# Mutating a minibinder against an Oscillospiraceae transcriptional repressor

The target is a transcriptional repressor from an Oscillospiraceae bacterium.

Target sequence: MIQKRAAVLQVLRDSEGHLQAEEIYRRVKEKYPGIVLATVYNNLHALCEAGLIRHIPTMEGADFYDKTVTPHEHAVCSVCGRLMDADIEDFGTVLRQYTKLPILHYDLILHTVCPECNEQ

Starting minibinder, the first incumbent: SRYELDRAIAIIVTEIAVFILPKGAANLSRSEKETILSILAELYKDANAANKEDIQELQDVIYNN

Co-folded model of the target and the binder:
């Protein structure tokens, strides 16, 4: 139980930052061949509830899970669909200049073309 | 609050598991085993049922190696 949850967390921590549940499942299955996908989702849920990872819902396709729990923005490649971190410096400060509403949090996903797809 | 305590214990137990399991319990030094077992025993005192199960699993991994 805890051993599989630690394996899920370690797979994500050893990654480039964010993975979909299917990829996490594939990598964990290398260490625990009997693991089923439902167990992976249950452990991802427990890790999100504990605040050890972050769930990133997407509009289409499979959601991502991110080892970085501090708020930051993401980008999706319109060509290949992969998720990237977006380096938007201090965007929350800019947003607060344009509204009197207190901003508790915000979500931002950029649609772009990743470097590999834009290689020309 | 009780919720915050249960969550904090769950976090600590998960981090201990991440520390132990890639090394394998057989690769832990005697000092590391003693320290971890001491921490787990203290956490157990305040743990809820779910956290107690996880603590017991980690204790078993350490004792059986």
């Amino acid at each position: 139980m805890i051993q599989k949850r630690a394996a899920v967390l370690q797979v994500l921590r050893d990654s480039e930052g964010h993975l979909q549940a299917e990829e996490i499942y594939r990598r964990v299955k290398e260490k625990y061949p009997g693991i089923v996908l439902a167990t992976v989702y249950n452990n991802l849920h427990a890790l999100c509830e504990a605040g050890l990872i972050r769930h990133i819902p997407t509009m289409e396709g499979a959601d991502f899970y991110d080892k970085t729990v501090t708020p930051h923005e993401h980008a999706v490649c319109s060509v290949c669909g992969r998720l990237m971190d977006a380096d938007i410096e201090d965007f929350g400060t800019v947003l607060r200049q344009y509204t009197k509403l207190p901003i508790l949090h915000y979500d931002l996903i950029l649609h772009t073309v990743c470097p590999e797809c834009n290689e020309q | 609050s009780r919720y915050e305590l249960d969550r904090a214990i769950a976090i600590i137990v998960t981090e201990i598991a991440v520390f132990i399991l890639p090394k394998g319990a057989a690769n832990l030094s005697r000092s590391e085993k003693e320290t971890i077992l001491s921490i787990l025993a203290e956490l157990y005192k305040d743990a809820n049922a779910a956290n107690k199960e996880d603590i017991q699993e980690l204790q078993d991994v350490i004792y059986n190696n």

All structures and binding effects described here are computed predictions, and none has been measured.

Round 1. The mutation E15->D shortens a glutamate in the binder's first helix that forms a salt bridge with target R13. Our model estimates that it greatly diminishes binding, and the incumbent stays. The variant has no reliably placed complex. Aspartate keeps the charge but is one methylene shorter, so it may be unable to reach the arginine.

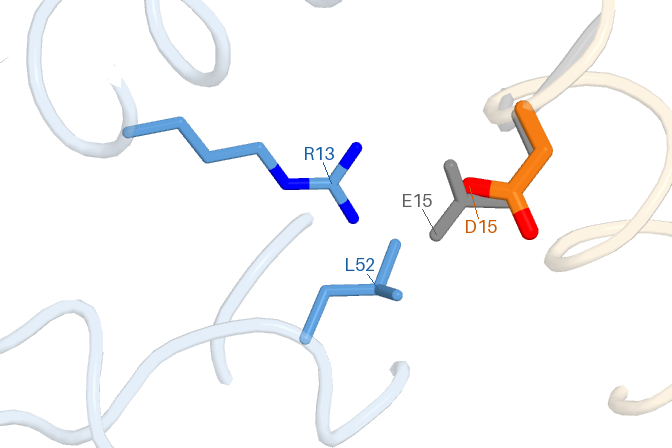
E15->D beside target R13 and L52, with the old side chain in gray, the new one in orange and target residues in blue. Each close-up shows one of several predicted models, with close polar atoms joined by dashes; some don't hold up in repeat predictions, and the text doesn't count them.

Round 2. E57->H replaces a glutamate in the binder's third helix that hydrogen-bonds to the backbone of target M1 and I2, rests against I2 and hydrogen-bonds to Q3. The binder bearing it is predicted to underperform the incumbent and is set aside. Its position on the target is uncertain. A rigid, mostly neutral imidazole is probably a poor substitute for a carboxylate that can accept several hydrogen bonds.

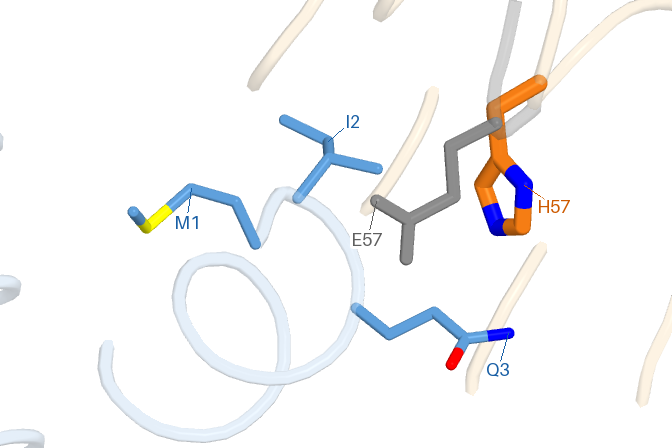
E57->H with target M1, I2 and Q3.

Round 3. A17->L enlarges a first-helix alanine that lies against target I2. The sequence containing it is predicted to bind much more loosely and is dropped. No dependable binding geometry emerges. Leucine suits an isoleucine partner chemically, so the likely difficulty is room: where a methyl group already touches the target, a larger side chain can force the surfaces apart.

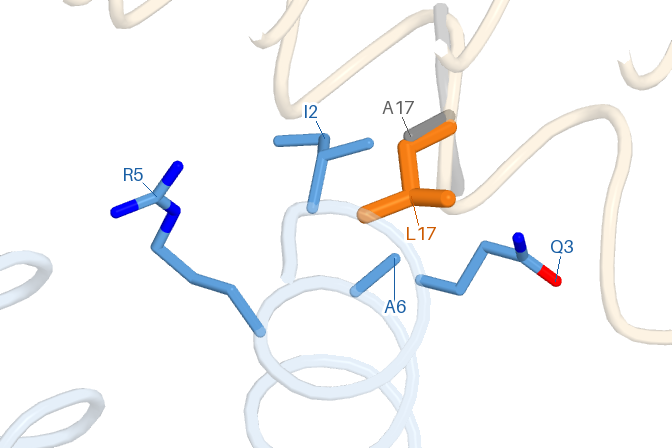
A17->L laid onto the earlier design's pose, with target I2, Q3, R5 and A6.

Round 4. L58->M alters a third-helix leucine that also contacts target I2. I'd call it neutral for predicted binding, and L58 remains. Methionine still touches I2. Elsewhere, binder L21 trades target Q3 for A7 and K31, binder V61 picks up Q3, and binder A17 loses I2. A flexible hydrophobic residue of similar size apparently does the same job, with no net benefit from the rearrangement.

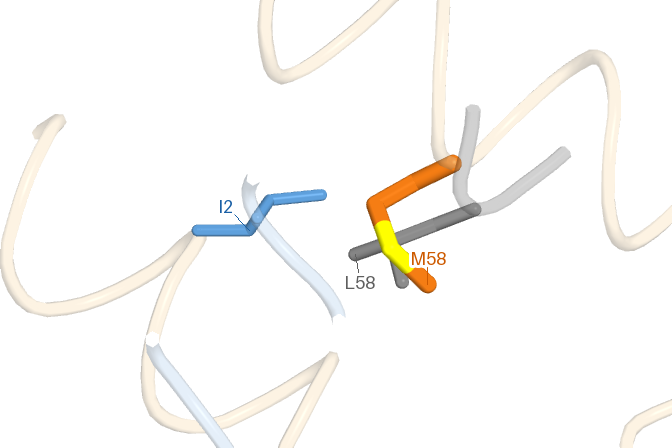
L58->M with target I2.

Round 5. V18->S changes a first-helix valine that nestles against target A6 and L9. What it does, in the prediction, is reduce binding, so valine is kept. The model cannot place this variant with confidence. Serine is smaller and polar, and it probably leaves these nonpolar target side chains poorly covered.

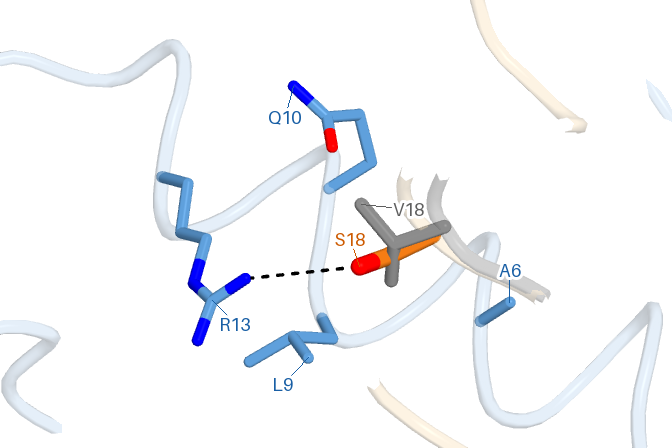
V18->S with target A6, L9, Q10 and R13.

Round 6. E57->M returns to the binder glutamate that hydrogen-bonds to target M1, I2 and Q3. The model estimates diminished binding, and the incumbent holds. Methionine lies against I2 and Q3 but makes none of the hydrogen bonds. Together with the histidine result, this suggests that the start of the target chain needs a good hydrogen-bond acceptor and that surface contact alone is insufficient.

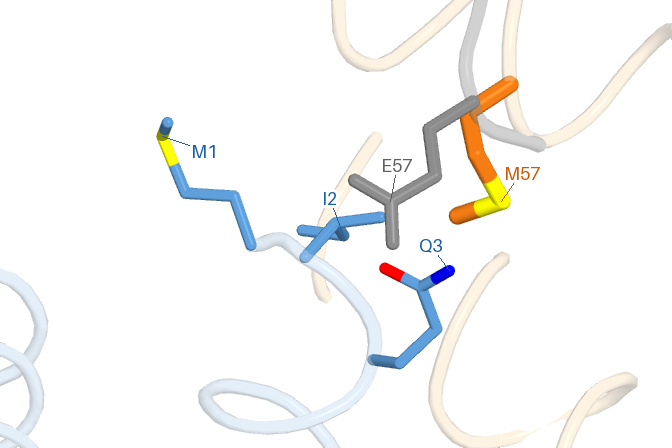
E57->M with target M1, I2 and Q3.

Round 7. V18->N puts an amide in place of the binder valine that touches target A6 and L9. This binder is predicted to fall far short of the incumbent and is discarded. Its docking is unresolved. Asparagine is closer to valine in size than serine is, so bulk alone seems inadequate. Burying an amide likely costs hydrogen bonds to water that a nonpolar patch cannot replace.

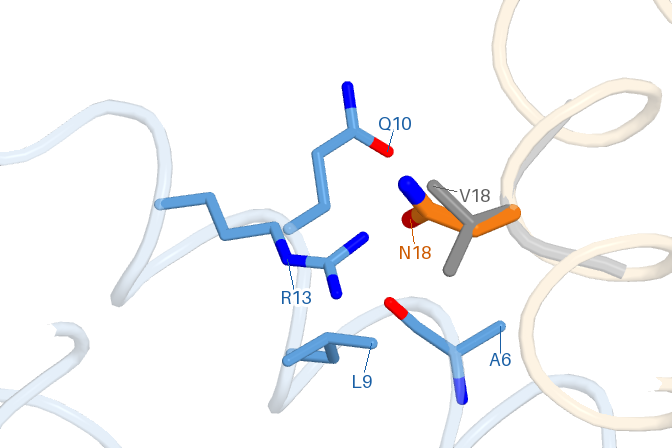
V18->N with target A6, L9, Q10 and R13.

Round 8. L58->R introduces a positive charge where the binder's leucine meets target I2. The resulting sequence is expected to bind far more loosely, and leucine stays. No trustworthy complex is obtained. Since methionine is tolerated here, the likely problem is a long, strongly hydrated side chain pressed against a hydrophobic residue.

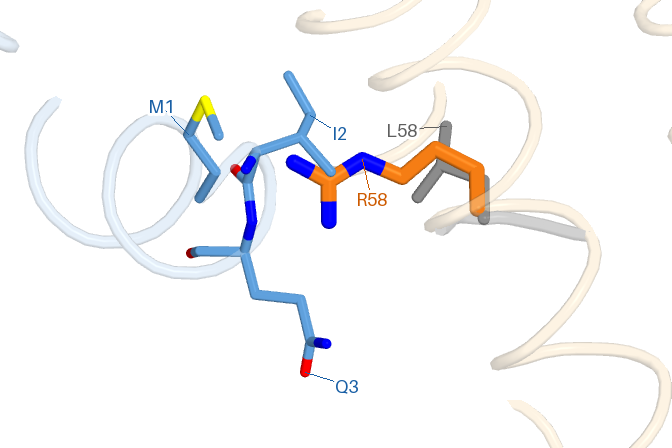
L58->R laid onto the earlier design's pose, with target M1, I2 and Q3.

Round 9. D54->E lengthens a third-helix aspartate that touches target I2 and forms a salt bridge with target R5. I'd count it a loser for predicted binding, and it is not adopted. Glutamate keeps both interactions, but binder E57 loses its hydrogen bond to target Q3. The extra methylene may shift the helix enough to disturb this neighbor, so a conservative change must be judged beyond its own contacts.

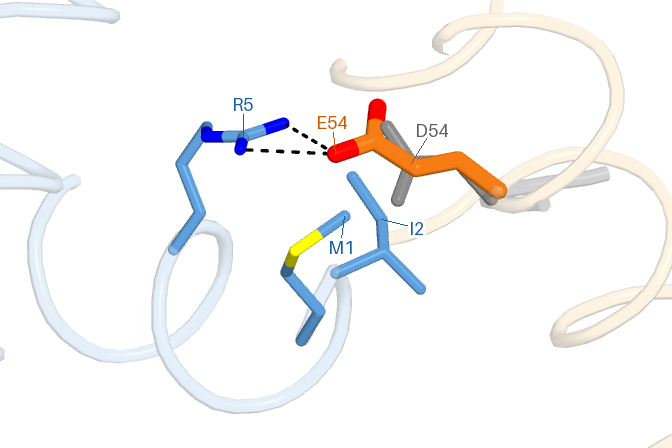
D54->E with target M1, I2 and R5.

Round 10. D46->S changes an aspartate in the binder's second helix that has no persistent contact with the target. Its predicted effect is to boost binding, and the variant becomes the incumbent. Serine makes no lasting contact either, although binder E57 now also rests against target M1. The contacts do not really explain the gain, which may arise indirectly through the binder's fold or charge.

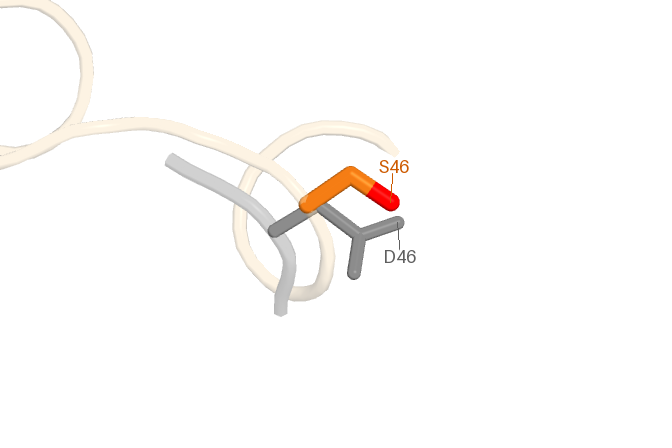
D46->S, with no target residue close enough to be drawn.

Round 11. P22->E replaces a first-helix proline that does not steadily touch the target. Our model estimates that it boosts binding, and it joins S46 in the new incumbent. The glutamate only grazes target Q10, but neighboring binder L21 leaves target Q3 and settles against A6, A7 and Q10. Proline constrains the backbone and lacks an amide hydrogen, so its removal may let this end of the helix seat better.

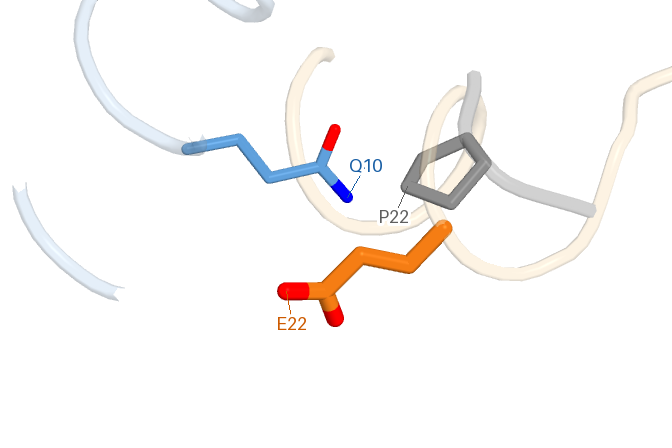
P22->E with target Q10.

Round 12. I11->L swaps in an isomer for the binder isoleucine that contacts target L52. The variant is predicted to perform like the incumbent, so I11 is retained. Leucine keeps the contact, binder E15 gains one with L52, and binder R7 moves its hydrogen bond from the backbone of target A50 to that of E49. This position appears to accept either branching pattern.

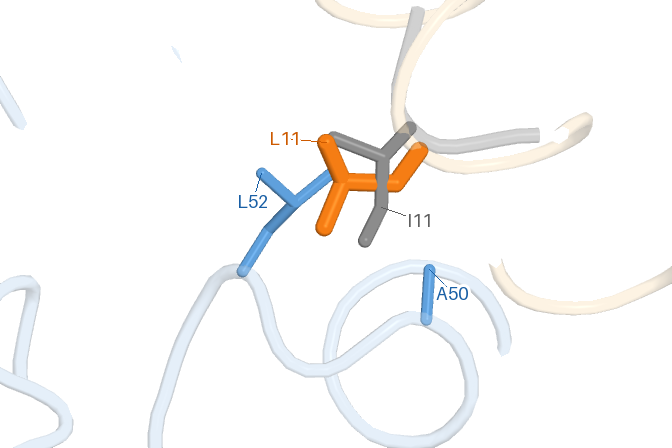
I11->L with target A50 and L52.

Round 13. V18->D places a carboxylate where the binder's valine covers target A6 and L9. The sequence containing it is predicted to bind much less tightly and is rejected. Again the model finds no convincing placement. Although target R13 is nearby, stripping water from a charge beside nonpolar residues is probably too costly. Serine, asparagine and aspartate all point to a need for hydrophobic character here.

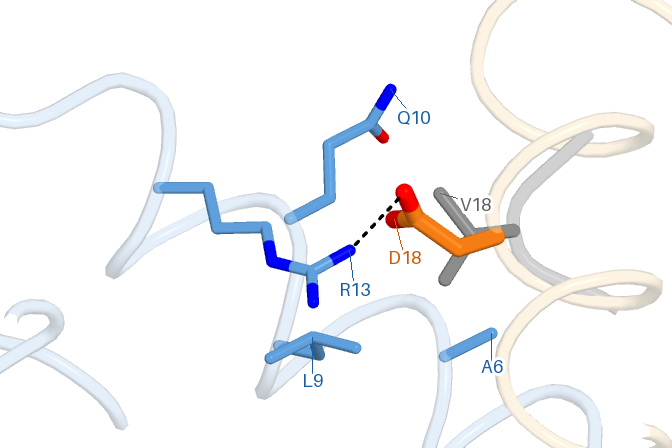
V18->D with target A6, L9, Q10 and R13.

Round 14. E15->A removes the binder carboxylate that pairs with target R13. I'd call it a heavy loser for predicted binding, and the incumbent stands. Alanine holds no steady contact with the target. Binder L21 also loses target Q10, and binder E57 loses M1. These distant losses suggest that the salt bridge helps position the whole binder.

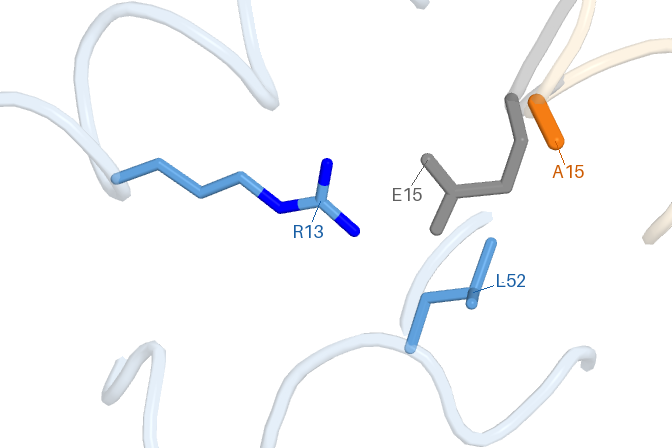
E15->A with target R13 and L52.

Round 15. E15->Y puts an aromatic ring in place of the same binder glutamate, the partner of target R13. What it does is sharply reduce computed binding, so glutamate stays. Tyrosine leans on target L52, but the salt bridge is gone. Aspartate has the charge without the reach, tyrosine the reach without the charge, and alanine neither, so the site seems to require both.

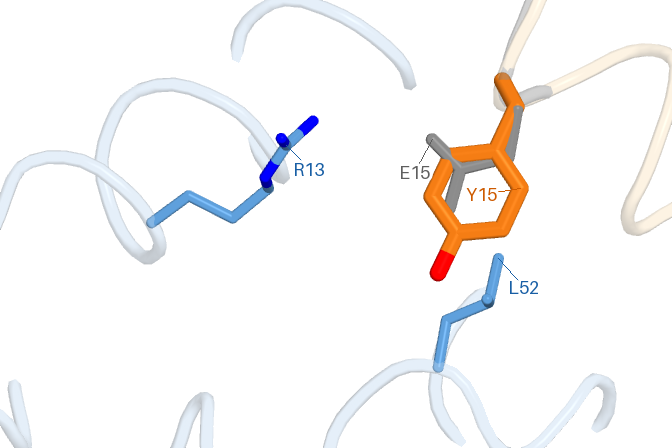
E15->Y with target R13 and L52.

Round 16. L21->S shrinks a binder leucine that now lies against target A6, A7, Q10 and K31. The model estimates that binding is diminished, and L21 is kept. Serine hydrogen-bonds to Q10 and K31, while binder V18 exchanges target L9 for Q10. Hydrogen bonds that must compete with water probably cannot repay the lost nonpolar contact.

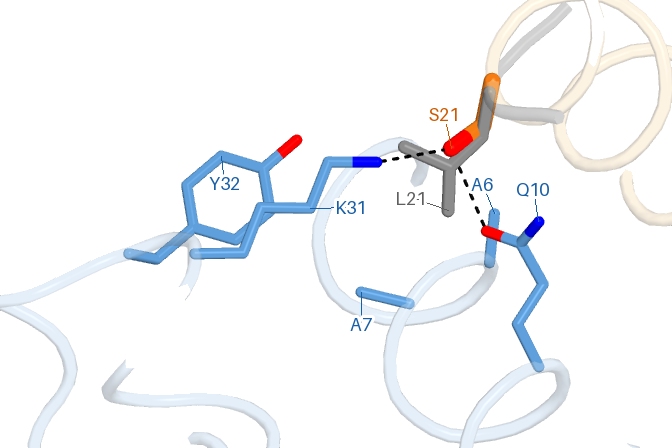
L21->S with target A6, A7, Q10, K31 and Y32.

Round 17. A10->F enlarges a first-helix alanine that has no lasting contact with the target. The binder bearing it is predicted to outperform the incumbent and takes its place. The ring fits against target R5, A46 and A50, and binder T14 gains a hydrogen bond to R5. Phenylalanine probably fills unused space, covering the alanines and steadying the arginine. Unlike binder A17, this alanine evidently has room to grow.

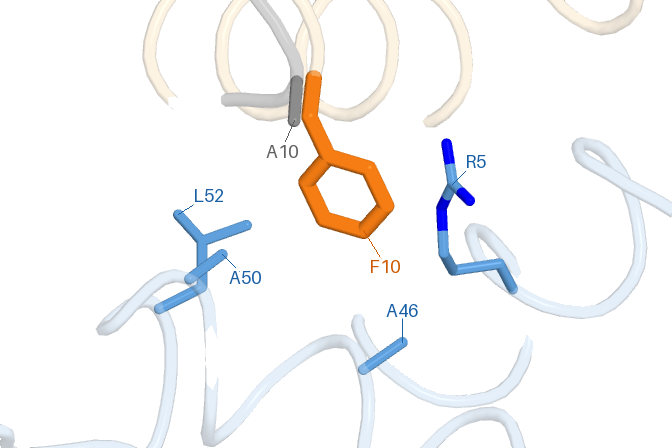
A10->F with target R5, A46, A50 and L52.

Round 18. F10->E substitutes an acid for the binder ring that rests on target R5, A46 and A50. This sequence is predicted to bind more loosely than the incumbent and is not kept. Glutamate forms a salt bridge with R5, but the ring's packing disappears, as does the hydrogen bond from binder T14 to R5. The ion pair seems to be worth less than what it displaces.

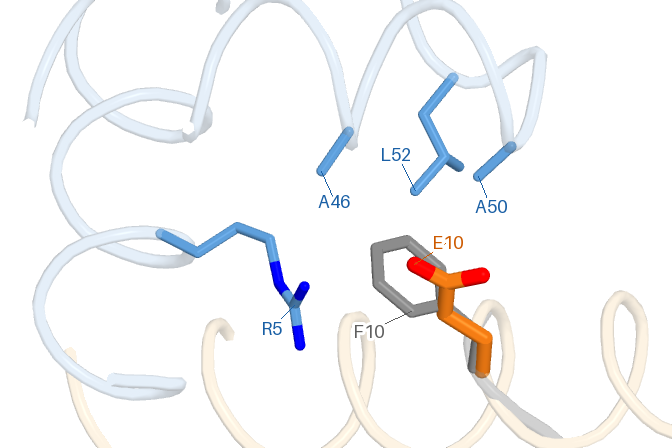
F10->E with target R5, A46, A50 and L52.

Round 19. F10->R places the opposite charge at the binder position facing target R5, A46 and A50. I'd judge it a loser for predicted binding, and phenylalanine remains. Arginine forms a salt bridge with target E49, yet the packing and the bond between binder T14 and target R5 are again lost. Both charges find partners and both fall short, which suggests that nonpolar coverage matters more here.

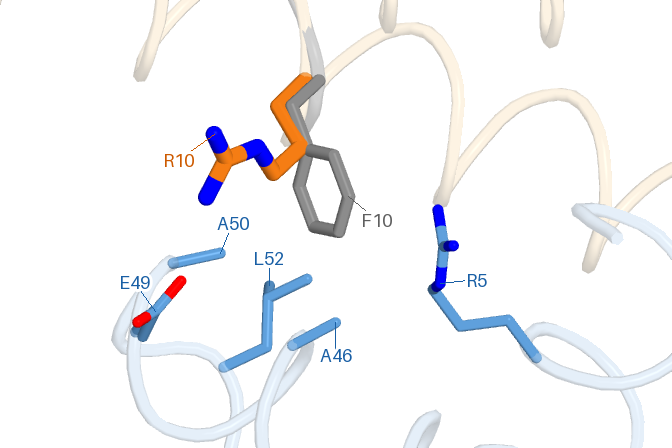
F10->R with target R5, A46, E49, A50 and L52.

The best design overall is the incumbent from round 17, carrying A10->F/P22->E/D46->S. It is predicted to bind far better than the starting design, and its interface is modelled with confidence.

Final sequence: SRYELDRAIFIIVTEIAVFILEKGAANLSRSEKETILSILAELYKSANAANKEDIQELQDVIYNN

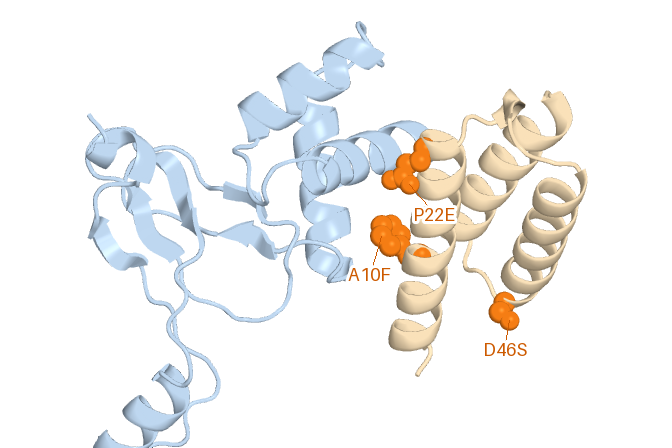
The whole final complex, with the target in pale blue, the binder in pale orange and the side chains that differ from the start as orange spheres.

The predictions favor a binder whose first helix lays nonpolar side chains along the target: an aromatic ring at position 10 against target R5, A46 and A50, isoleucine or leucine at 11 against L52, valine at 18 against A6 and L9, and leucine at 21 against A6, A7 and Q10. Target I2 is best met by a small residue at binder position 17 and by leucine or methionine at 58 in the third helix.

The favored polar contacts depend on length as well as charge. Binder E15 pairs with target R13, binder D54 pairs with target R5, and binder E57 hydrogen-bonds to target M1, I2 and Q3. Glutamate is preferred to proline at binder position 22, even though it ends up near the like charge of target D14, and serine is preferred to aspartate at 46, though both benefits may be indirect.

The predictions argue against adding bulk at binder position 17, changing the length of the acids at 15 and 54, or removing the carboxylates at 15 and 57. They also disfavor polar or charged residues at 10, 18, 21 and 58, even where these offer a new hydrogen bond or salt bridge.